The starting design is a nanobody aimed at CobY, a predicted adenosylcobinamide-phosphate guanylyltransferase from the TACK group of archaea. Every structure and outcome here is computed, and none has been tested by experiment.

Target: MNVIIMAGGRGSRLGYLEKPLVEVCGRPMVDGVLRAAAAVEEPILCTSPFVPNVERLYCGSLRCVRGSGDYVSDLGTALEAVGVPALVLPADMPFLDHGIRELRRFVDMALESRAQVITLNVCRHGRCYQPGVSVFRMPSGEWEDIHILWRAALMDVDDPGDLEEARGYCGITEEGRPEG

Starting nanobody: EVQLQASGGGFVQPGGSLRLSCAASGYTDRILGYGWFRQAPGKEREFVSAIRLLLGPSTYYADSVKGRFTISRDNSKNTVYLQMNSLRAEDTATYYCAPRGPGVRSSTTGGLDYWGQGTQVTVSS

A model of the two together, with the target as the first chain:
């Protein structure tokens, strides 16, 4: 199973920051995703000209595929360079390394599906969203949604409100959970 | 957030035609594709057609509609169309459009899909 992390976005909702490097609980958000990905397979990092510091910090030790910064075309380029089956992850799930069991279960269900593209949906208070976690068994074909109840480990950070919420979990982690 | 609105339904005789529209608004830059689905009363929602944008545009159809239905997209308007020809009574349903991609949110409890309101198609003599 190939693993691709989509880290080349512009971060416009967070004021032009390199979003993967935004810190939550004393580390870049991408570090939680990298640790979770490594539990499956050494990841390949999809970057762009908009994330020069991501490239400087990570592409010396990880394989990187540079895209344009346009998500749809960059995902296509990464899938062509890497091949299927591939697990695609976003770079903005700061606590995904606390959700490795959920991630592995999703991958297992996805590999047993008859569909070609399997997408994680995370559901909270009767509402669901797609954080950008997908298994591509084929680059095209029928798609399927898998639904999981929300846990803090599965949150993504898209805007300042999400960031404030994410940082609220740092105290709980320090008080009640192993450091990780 | 992505918002979708399906429209263009109506009442038509067997053999007739209708064109459905699905307008998308909001954060559409991560949409990887659009799908049309339908649900008749008392039946489960079923796939009708999809257009996928990844690795160049491609179209997909359920076997029951191949050769009769055509999906298309107008990039300038963020609008997807379903041209339905040679309509049959079994095509009677509420038709929904749904996006696919990261950051897509659902507003439906239990459905977990981002469907919006559907549009009714009724085919009857």
């Amino acid at each position: 199973m190939n693993v691709i992390i989509m880290a080349g976005g512009r971060g416009s909702r967070l004021g032009y920051l390199e979003k993967p490097l935004v810190e939550v609980c004393g580390r870049p958000m991408v570090d939680g995703v990298l640790r979770a990905a490594a539990a499956v397979e050494e990841p390949i990092l999809c970057t762009s000209p908009f994330v020069p510091n991501v490239e400087r910090l990570y592409c010396g030790s990880l394989r990187c595929v540079r895209g344009s910064g346009d998500y749809v075309s960059d995902l296509g380029t990464a899938l062509e360079a890497v091949g299927v089956p591939a697990l695609v992850l976003p770079a903005d799930m700061p606590f995904l390394d606390h959700g490795i069991r959920e991630l592995r279960r999703f991958v297992d269900m996805a590999l047993e599906s008859r569909a070609q593209v399997i997408t994680l949906n995370v559901c909270r208070h009767g509402r669901c969203y797609q954080p950008g976690v997908s298994v591509f068994r084929m680059p095209s074909g029928e798609w399927e949604d898998i639904h999981i109840l929300w846990r803090a480990a599965l949150m993504d950070v898209d805007d300042p409100g999400d960031l404030e919420e994410a940082r609220g979990y740092c105290g709980i982690t320090e008080e009640g959970r192993p450091e990780g | 957030e992505v918002q979708l609105q399906a429209s263009g339904g109506g009442f038509v005789q067997p053999g007739g035609s209708l064109r459905l529209s699905c307008a998308a608004s909001g954060y559409t830059d991560r949409i990887l594709g659009y799908g049309w689905f339908r649900q008749a009363p008392g039946k489960e929602r079923e796939f009708v057609s999809a257009i996928r944008l990844l690795l160049g545009p491609s179209t997909y159809y359920a076997d029951s509609v191949k050769g009769r239905f055509t999906i298309s997209r107008d990039n300038s308007k963020n609008t997807v169309y379903l041209q339905m020809n040679s309509l049959r009574a079994e095509d009677t349903a509420t038709y929904y459009c749904a996006p696919r991609g990261p950051g897509v949110r659902s507003s439906t409890t239990g459905g977990l899909d981002y469907w919006g309101q559907g549009t009714q198609v009724t085919v009857s003599s």

Numbering runs sequentially along each chain, without an antibody scheme. The binder's CDR3 lies along a target strand, making backbone hydrogen bonds to Cys128 and Gln130, while its Arg100 and Arg105 form salt bridges with the target's Asp145 and Asp158. Leu32 in CDR1 and Leu54 in CDR2 rest against the target helix bearing Val72 and Leu75, and the binder's Arg52 reaches the target loop leading to Trp143. Each mutant is built on, and compared with, the best design so far: the incumbent.

## Mutant 1

Putting leucine in place of Ala50, lysine in place of Leu54, histidine in place of Arg105 and asparagine in place of Asp113 severely compromises predicted affinity. No reliable pose emerges. Lysine brings charge to a hydrophobic patch and histidine probably forfeits the salt bridge to the target's Asp158, but neither swap is tested alone.

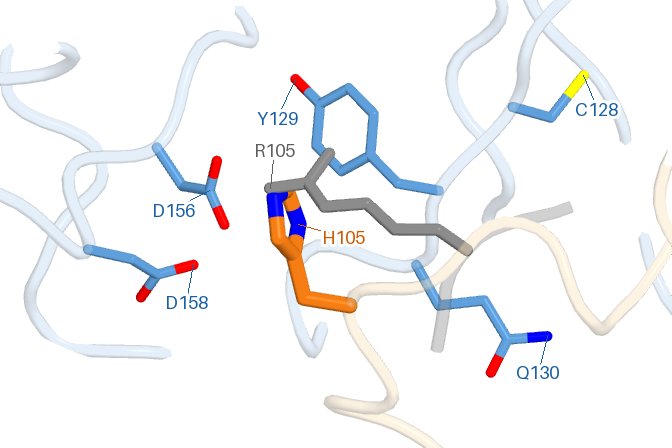
Histidine in place of Arg105 near target Tyr129, Asp156 and Asp158, with the old side chain gray, the new one orange and target residues blue. Dashes in these pictures mark polar contacts in a single prediction; only those that persist from model to model count as bonds in the text.

## Mutant 2

With serine in place of Gly101 and valine in place of Ser107, the binder is predicted to be neither tighter nor weaker. The pose shifts. Val107 packs against the target's Met109, Ile146 and Ile148, but position 101 loses its hydrogen bond to target Gln130, and framework Tyr60 lets go of the target. The gains and losses apparently cancel, and the incumbent stays.

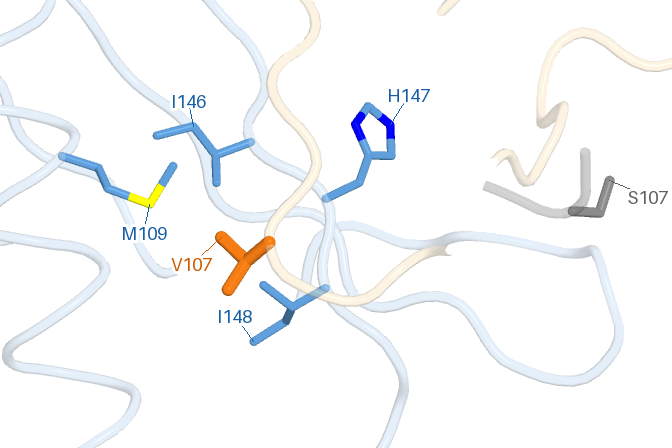
Valine in place of Ser107, with target Met109, Ile146, His147 and Ile148.

## Mutant 3

Histidine in place of Tyr27, with glycine in place of Ser106, seems binding-neutral in the model. His27 adds a hydrogen bond to the target's Arg13, while position 106 loses its backbone pairing with target Cys128 and a few other contacts fade. Neither swap is kept.

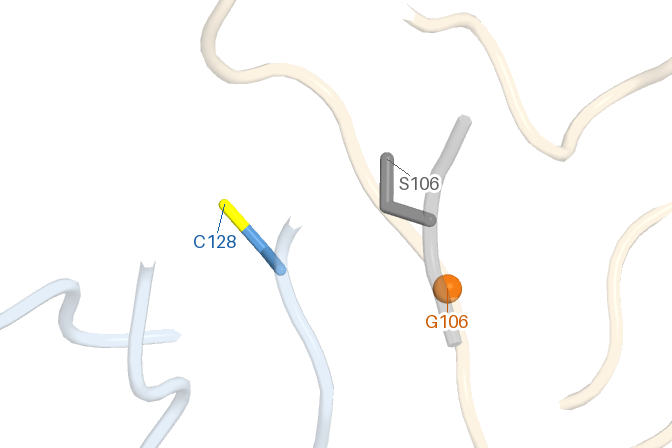
Glycine in place of Ser106, beside target Cys128.

## Mutant 4

With tyrosine in place of Ser106, the binder is expected to hold the target more tightly. Serine offered only backbone pairing with the target's Cys128. Tyrosine keeps that, packs against the same residue and is long enough to hydrogen-bond with target Asn121 and His147. Nearby, the binder's Thr108 gains a backbone bond to target Gly126. This single swap makes the new incumbent.

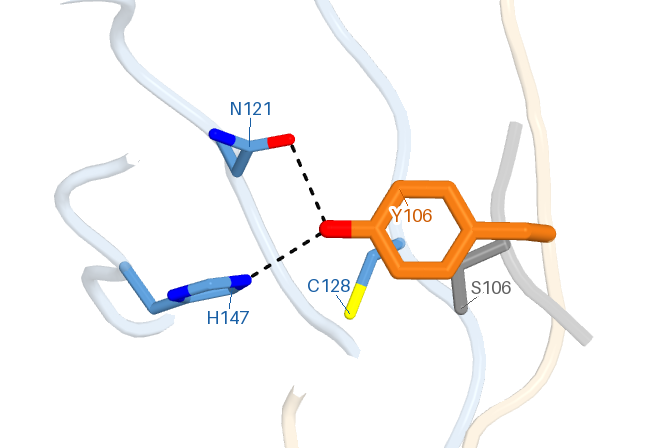
Tyrosine in place of Ser106, with target Asn121, Cys128 and His147.

## Mutant 5

Glutamine in place of Gly101, with serine in place of Pro102, compromises predicted affinity. Ser102 hydrogen-bonds to the target's Tyr71, where proline packed, but Gln101 drops the bond to target Gln130. Further along, the binder's Tyr106 and Thr108 lose their backbone pairing, suggesting that a disturbance here loosens much of CDR3.

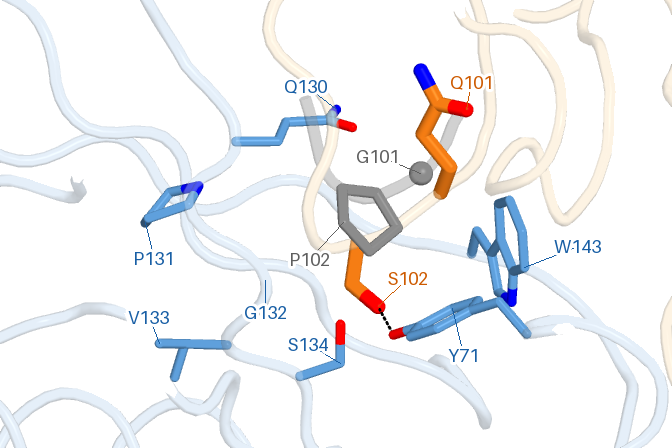
Serine in place of Pro102 and glutamine in place of Gly101, near target Tyr71, Gln130, Gly132 and Trp143.

## Mutant 6

Once isoleucine is in place of Arg30, glutamine in place of Gly101, alanine in place of Pro102 and aspartate in place of Ser107, predicted binding is far weaker. The model cannot place this binder with confidence. Arg30 and Pro102 both leaned on the target's Tyr71, so that support may be gone, though the cause remains open.

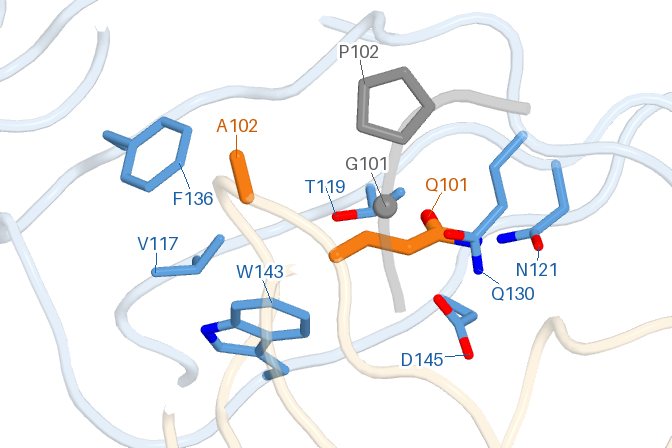
Alanine in place of Pro102 and glutamine in place of Gly101, near target Gln130, Phe136 and Trp143.

## Mutant 7

Proline in place of Leu32 seems to hurt modelled binding badly. This swap alone leaves no dependable pose. Leucine covered the target's Tyr71, Val72 and Leu75; proline has less reach and restricts the backbone, so it probably spoils the packing, the shape of CDR1, or both.

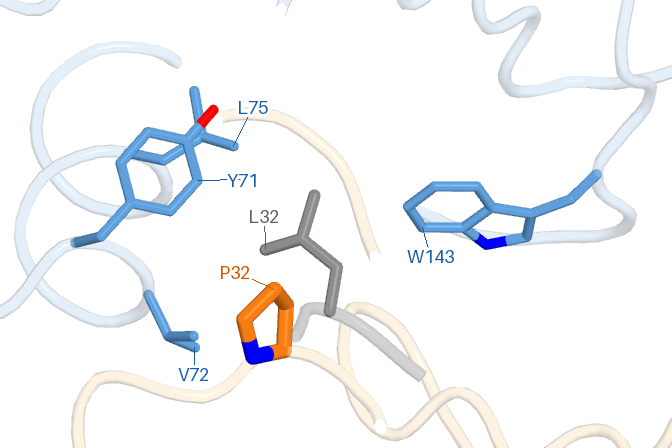
Proline in place of Leu32, with target Tyr71, Val72, Leu75 and Trp143.

## Mutant 8

With glycine in place of Arg30, isoleucine in place of Leu55, asparagine in place of Gly101 and valine in place of Gly103, the binder is expected to bind far less tightly. Its pose is too uncertain to read. Both original glycines hydrogen-bonded to the target's Gln130, and added side chains may crowd that close approach, although the other swaps could contribute.

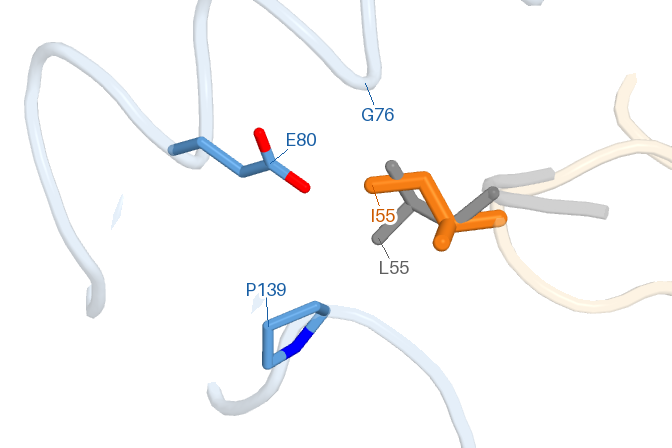
Isoleucine in place of Leu55, with target Gly76, Glu80 and Pro139.

## Mutant 9

Putting lysine in place of Arg52, phenylalanine in place of Leu54, glycine in place of Thr108 and leucine in place of Asp113 lowers predicted affinity. Lys52 moves from the target's Gly141 and Trp143 to Ser140. Phe54 leaves the target helix for Phe136 and Trp143, and Gly108 keeps just the backbone pairing with target Gly126. Leu113 gains contact with target His147, evidently too little to compensate.

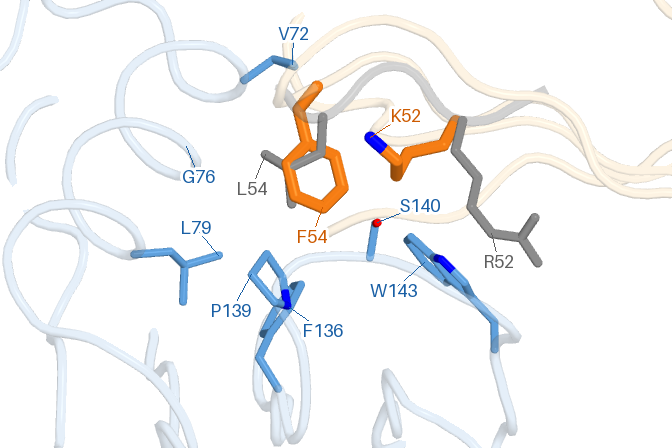
Phenylalanine in place of Leu54 and lysine in place of Arg52, near target Val72, Phe136, Ser140 and Trp143.

## Mutant 10

Once methionine is in place of Val104 and lysine in place of Arg105, the design becomes a weaker predicted binder. In the incumbent, Arg105 lies on the target's Tyr129 and bridges both Asp156 and Asp158. Lysine keeps the charge yet makes neither salt bridge, suggesting that arginine's broad, forked tip matters. Met104 also loses valine's packing against target Gln130.

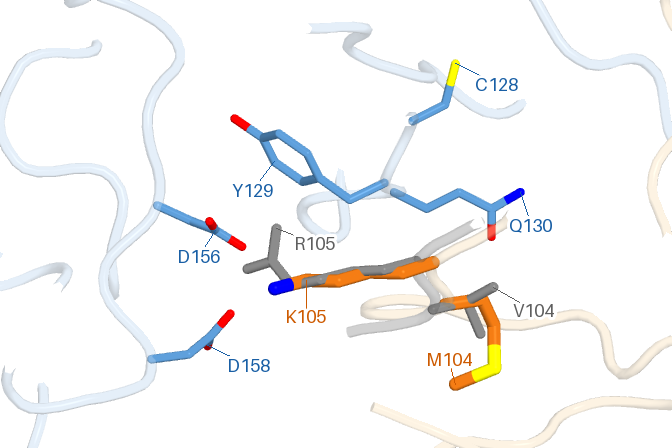
Lysine in place of Arg105 and methionine in place of Val104, with target Tyr129, Gln130, Asp156 and Asp158.

## Mutant 11

Isoleucine in place of Val104, with serine in place of Tyr106, seems to hurt binding in the model. Ile104 retains its backbone pairing with the target's Gln130, but Ser106 makes no lasting contact and the binder's Thr108 releases target Gly126. Since this undoes the gain of mutant 4, losing tyrosine is the likelier cause.

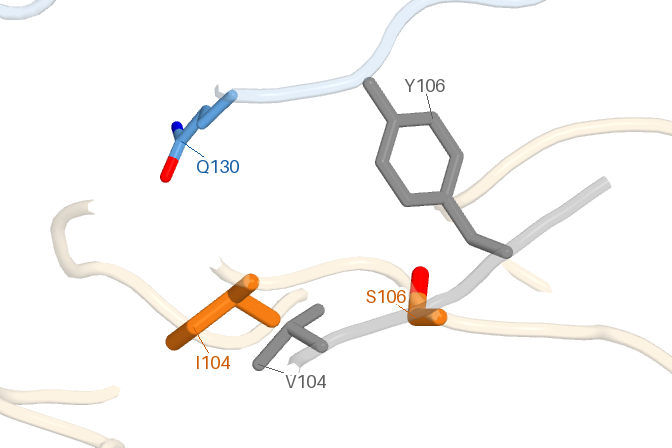
Serine in place of Tyr106 and isoleucine in place of Val104, with target Gln130.

## Mutant 12

With asparagine in place of Arg52 and leucine in place of Thr108, the binder should grip more tightly, by the prediction. Leu108 preserves the backbone pairing with the target's Gly126 and adds hydrophobic packing on Cys128. The shorter Asn52 settles against target Ser140. Either swap may be responsible, and both pass into the new incumbent.

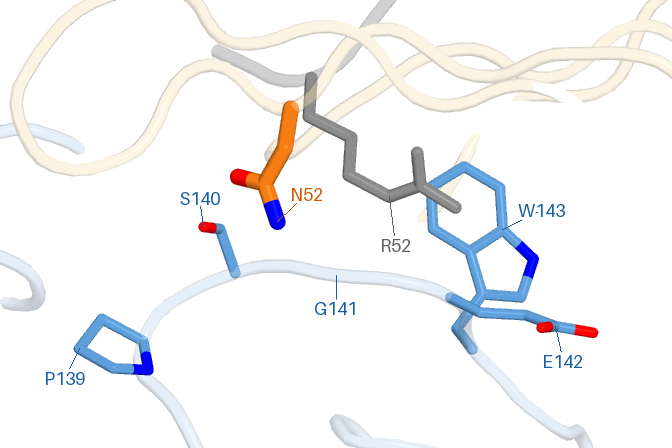
Asparagine in place of Arg52, beside the target stretch from Pro139 to Trp143.

## Mutant 13

Phenylalanine in place of Gly35, with methionine in place of Leu54, spares predicted affinity. Phe35 finds no consistent partner. Met54 gives up the target's Val72 and Gly76 but keeps Leu75 and Phe136, perhaps the contacts that matter most here. The incumbent is unchanged.

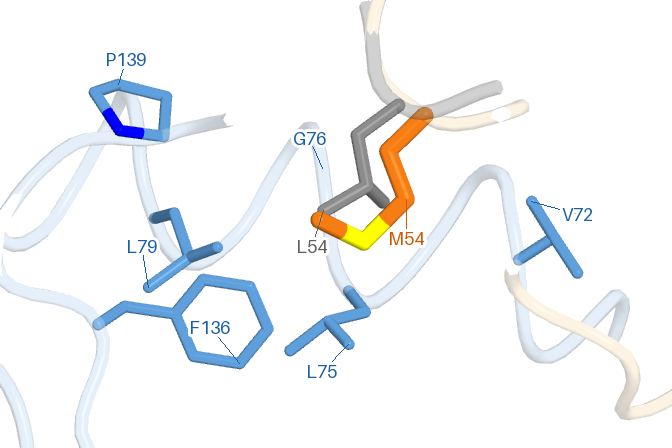
Methionine in place of Leu54, with target Val72, Leu75, Gly76 and Phe136.

## Mutant 14

Once glutamine is in place of Gly33, valine in place of Leu54, glycine in place of Leu55 and aspartate in place of Thr109, predicted binding tightens. Gln33 packs on the target's Trp143, which glycine only grazed, and the binder's Leu32 now joins it. Val54 still meets target Leu75 and Phe136, Gly55 sheds leucine's contacts, and Asp109 has no steady partner. Better cover of the tryptophan may explain the gain, but no swap is isolated. All four enter the incumbent.

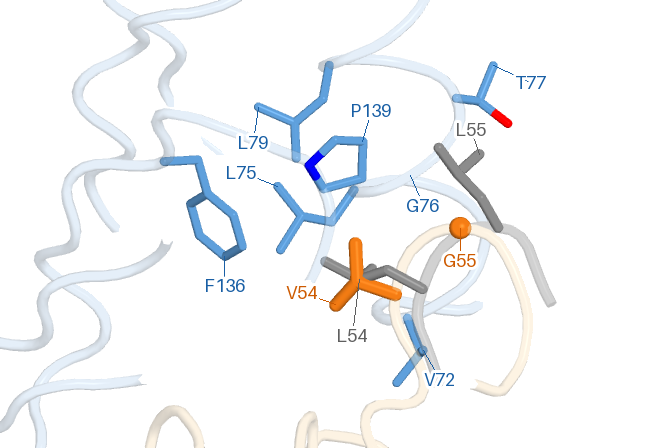
Valine in place of Leu54 and glycine in place of Leu55, near target Leu75, Gly76, Phe136 and Pro139.

## Mutant 15

Serine in place of Leu32, valine in place of Leu53, glutamate in place of Gly103 and asparagine in place of Leu108 together seem very damaging to modelled binding. No trustworthy pose remains. Polar side chains replace the leucines that covered the target's helix, Trp143 and Cys128, and glutamate may obstruct pairing with target Gln130. Any of these could be costly.

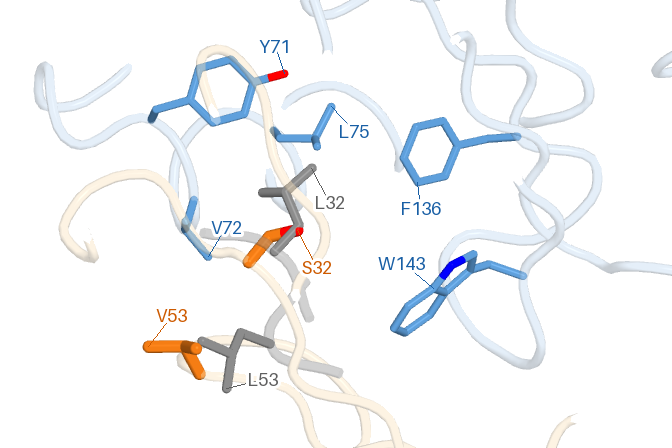
Serine in place of Leu32 and valine in place of Leu53, near target Tyr71, Val72, Leu75 and Trp143.

## Mutant 16

With leucine in place of Gly101 and tryptophan in place of Tyr106, the binder is predicted to bind much less tightly. The model finds no convincing arrangement. Tryptophan lacks the hydroxyl that probably links tyrosine to the target's Asn121 and His147, and both swaps add bulk along the paired strand, so either could be at fault.

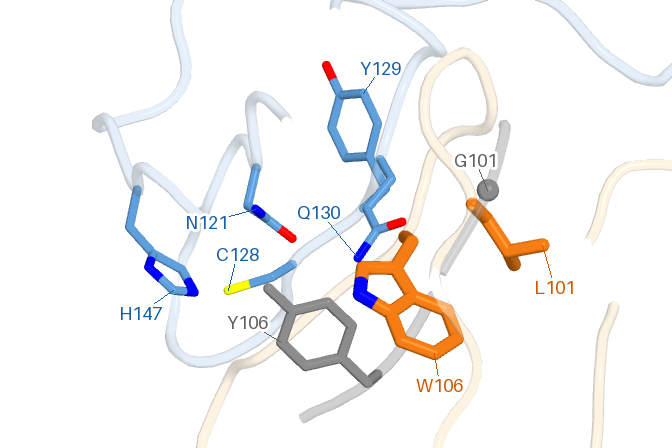
Tryptophan in place of Tyr106 and leucine in place of Gly101, near target Asn121, Cys128, Gln130 and His147.

## Mutant 17

Putting alanine in place of Asn52, glycine in place of Pro102, serine in place of Tyr106 and threonine in place of Leu108 sharply compromises predicted affinity. The pose shifts, and all four positions lose their hold. Ala52 lacks the hydrogen bonds that Asn52 makes to the target's Gly141 and Trp143 in the incumbent. Gly102 only brushes target Tyr71, and positions 106 and 108 come away from the target strand. A few new polar contacts elsewhere do not make up for this.

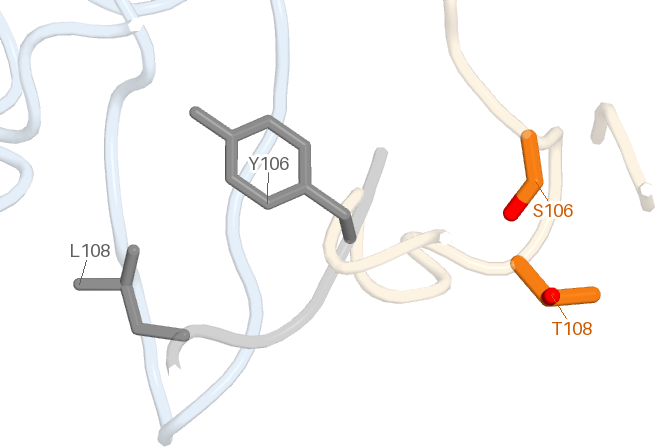
Serine in place of Tyr106 and threonine in place of Leu108, with no target residue near enough to draw.

## What this target wants

The best design is mutant 14, predicted to bind far better than the start. It carries Gln33, Asn52, Val54, Gly55, Tyr106, Leu108 and Asp109.

Final nanobody: EVQLQASGGGFVQPGGSLRLSCAASGYTDRILQYGWFRQAPGKEREFVSAINLVGGPSTYYADSVKGRFTISRDNSKNTVYLQMNSLRAEDTATYYCAPRGPGVRYSLDGGLDYWGQGTQVTVSS

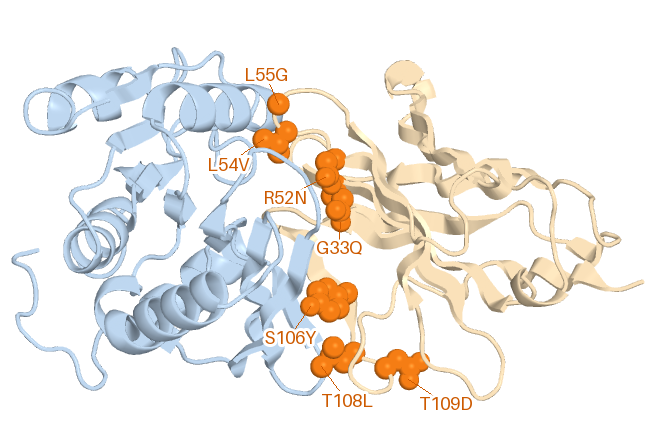
The final complex, with the target pale blue, the binder pale orange and the side chains that differ from the start as orange spheres.

The predictions favor a CDR3 that pairs its backbone with the target's Gly126, Cys128 and Gln130. Tyrosine at binder position 106 is the best-supported gain, combining packing with hydrogen bonds. Around it, the favored loop has glycines at 101 and 103, proline at 102, valine at 104 and leucine at 108, with arginines at 100 and 105 facing the target's aspartates.

Elsewhere, the models favor leucine at binder position 32 against the target helix, and a modest aliphatic side chain at 54 against target Leu75 and Phe136. The binder's Gln33 and Asn52 suit the surroundings of target Trp143, though both arrived alongside other swaps.

The clearest thing to avoid is proline at 32. On evidence from combined swaps, the predictions also disfavor bulky side chains at 101 or 103, replacing Arg105 or Tyr106, and polar or charged residues at 32 or 54.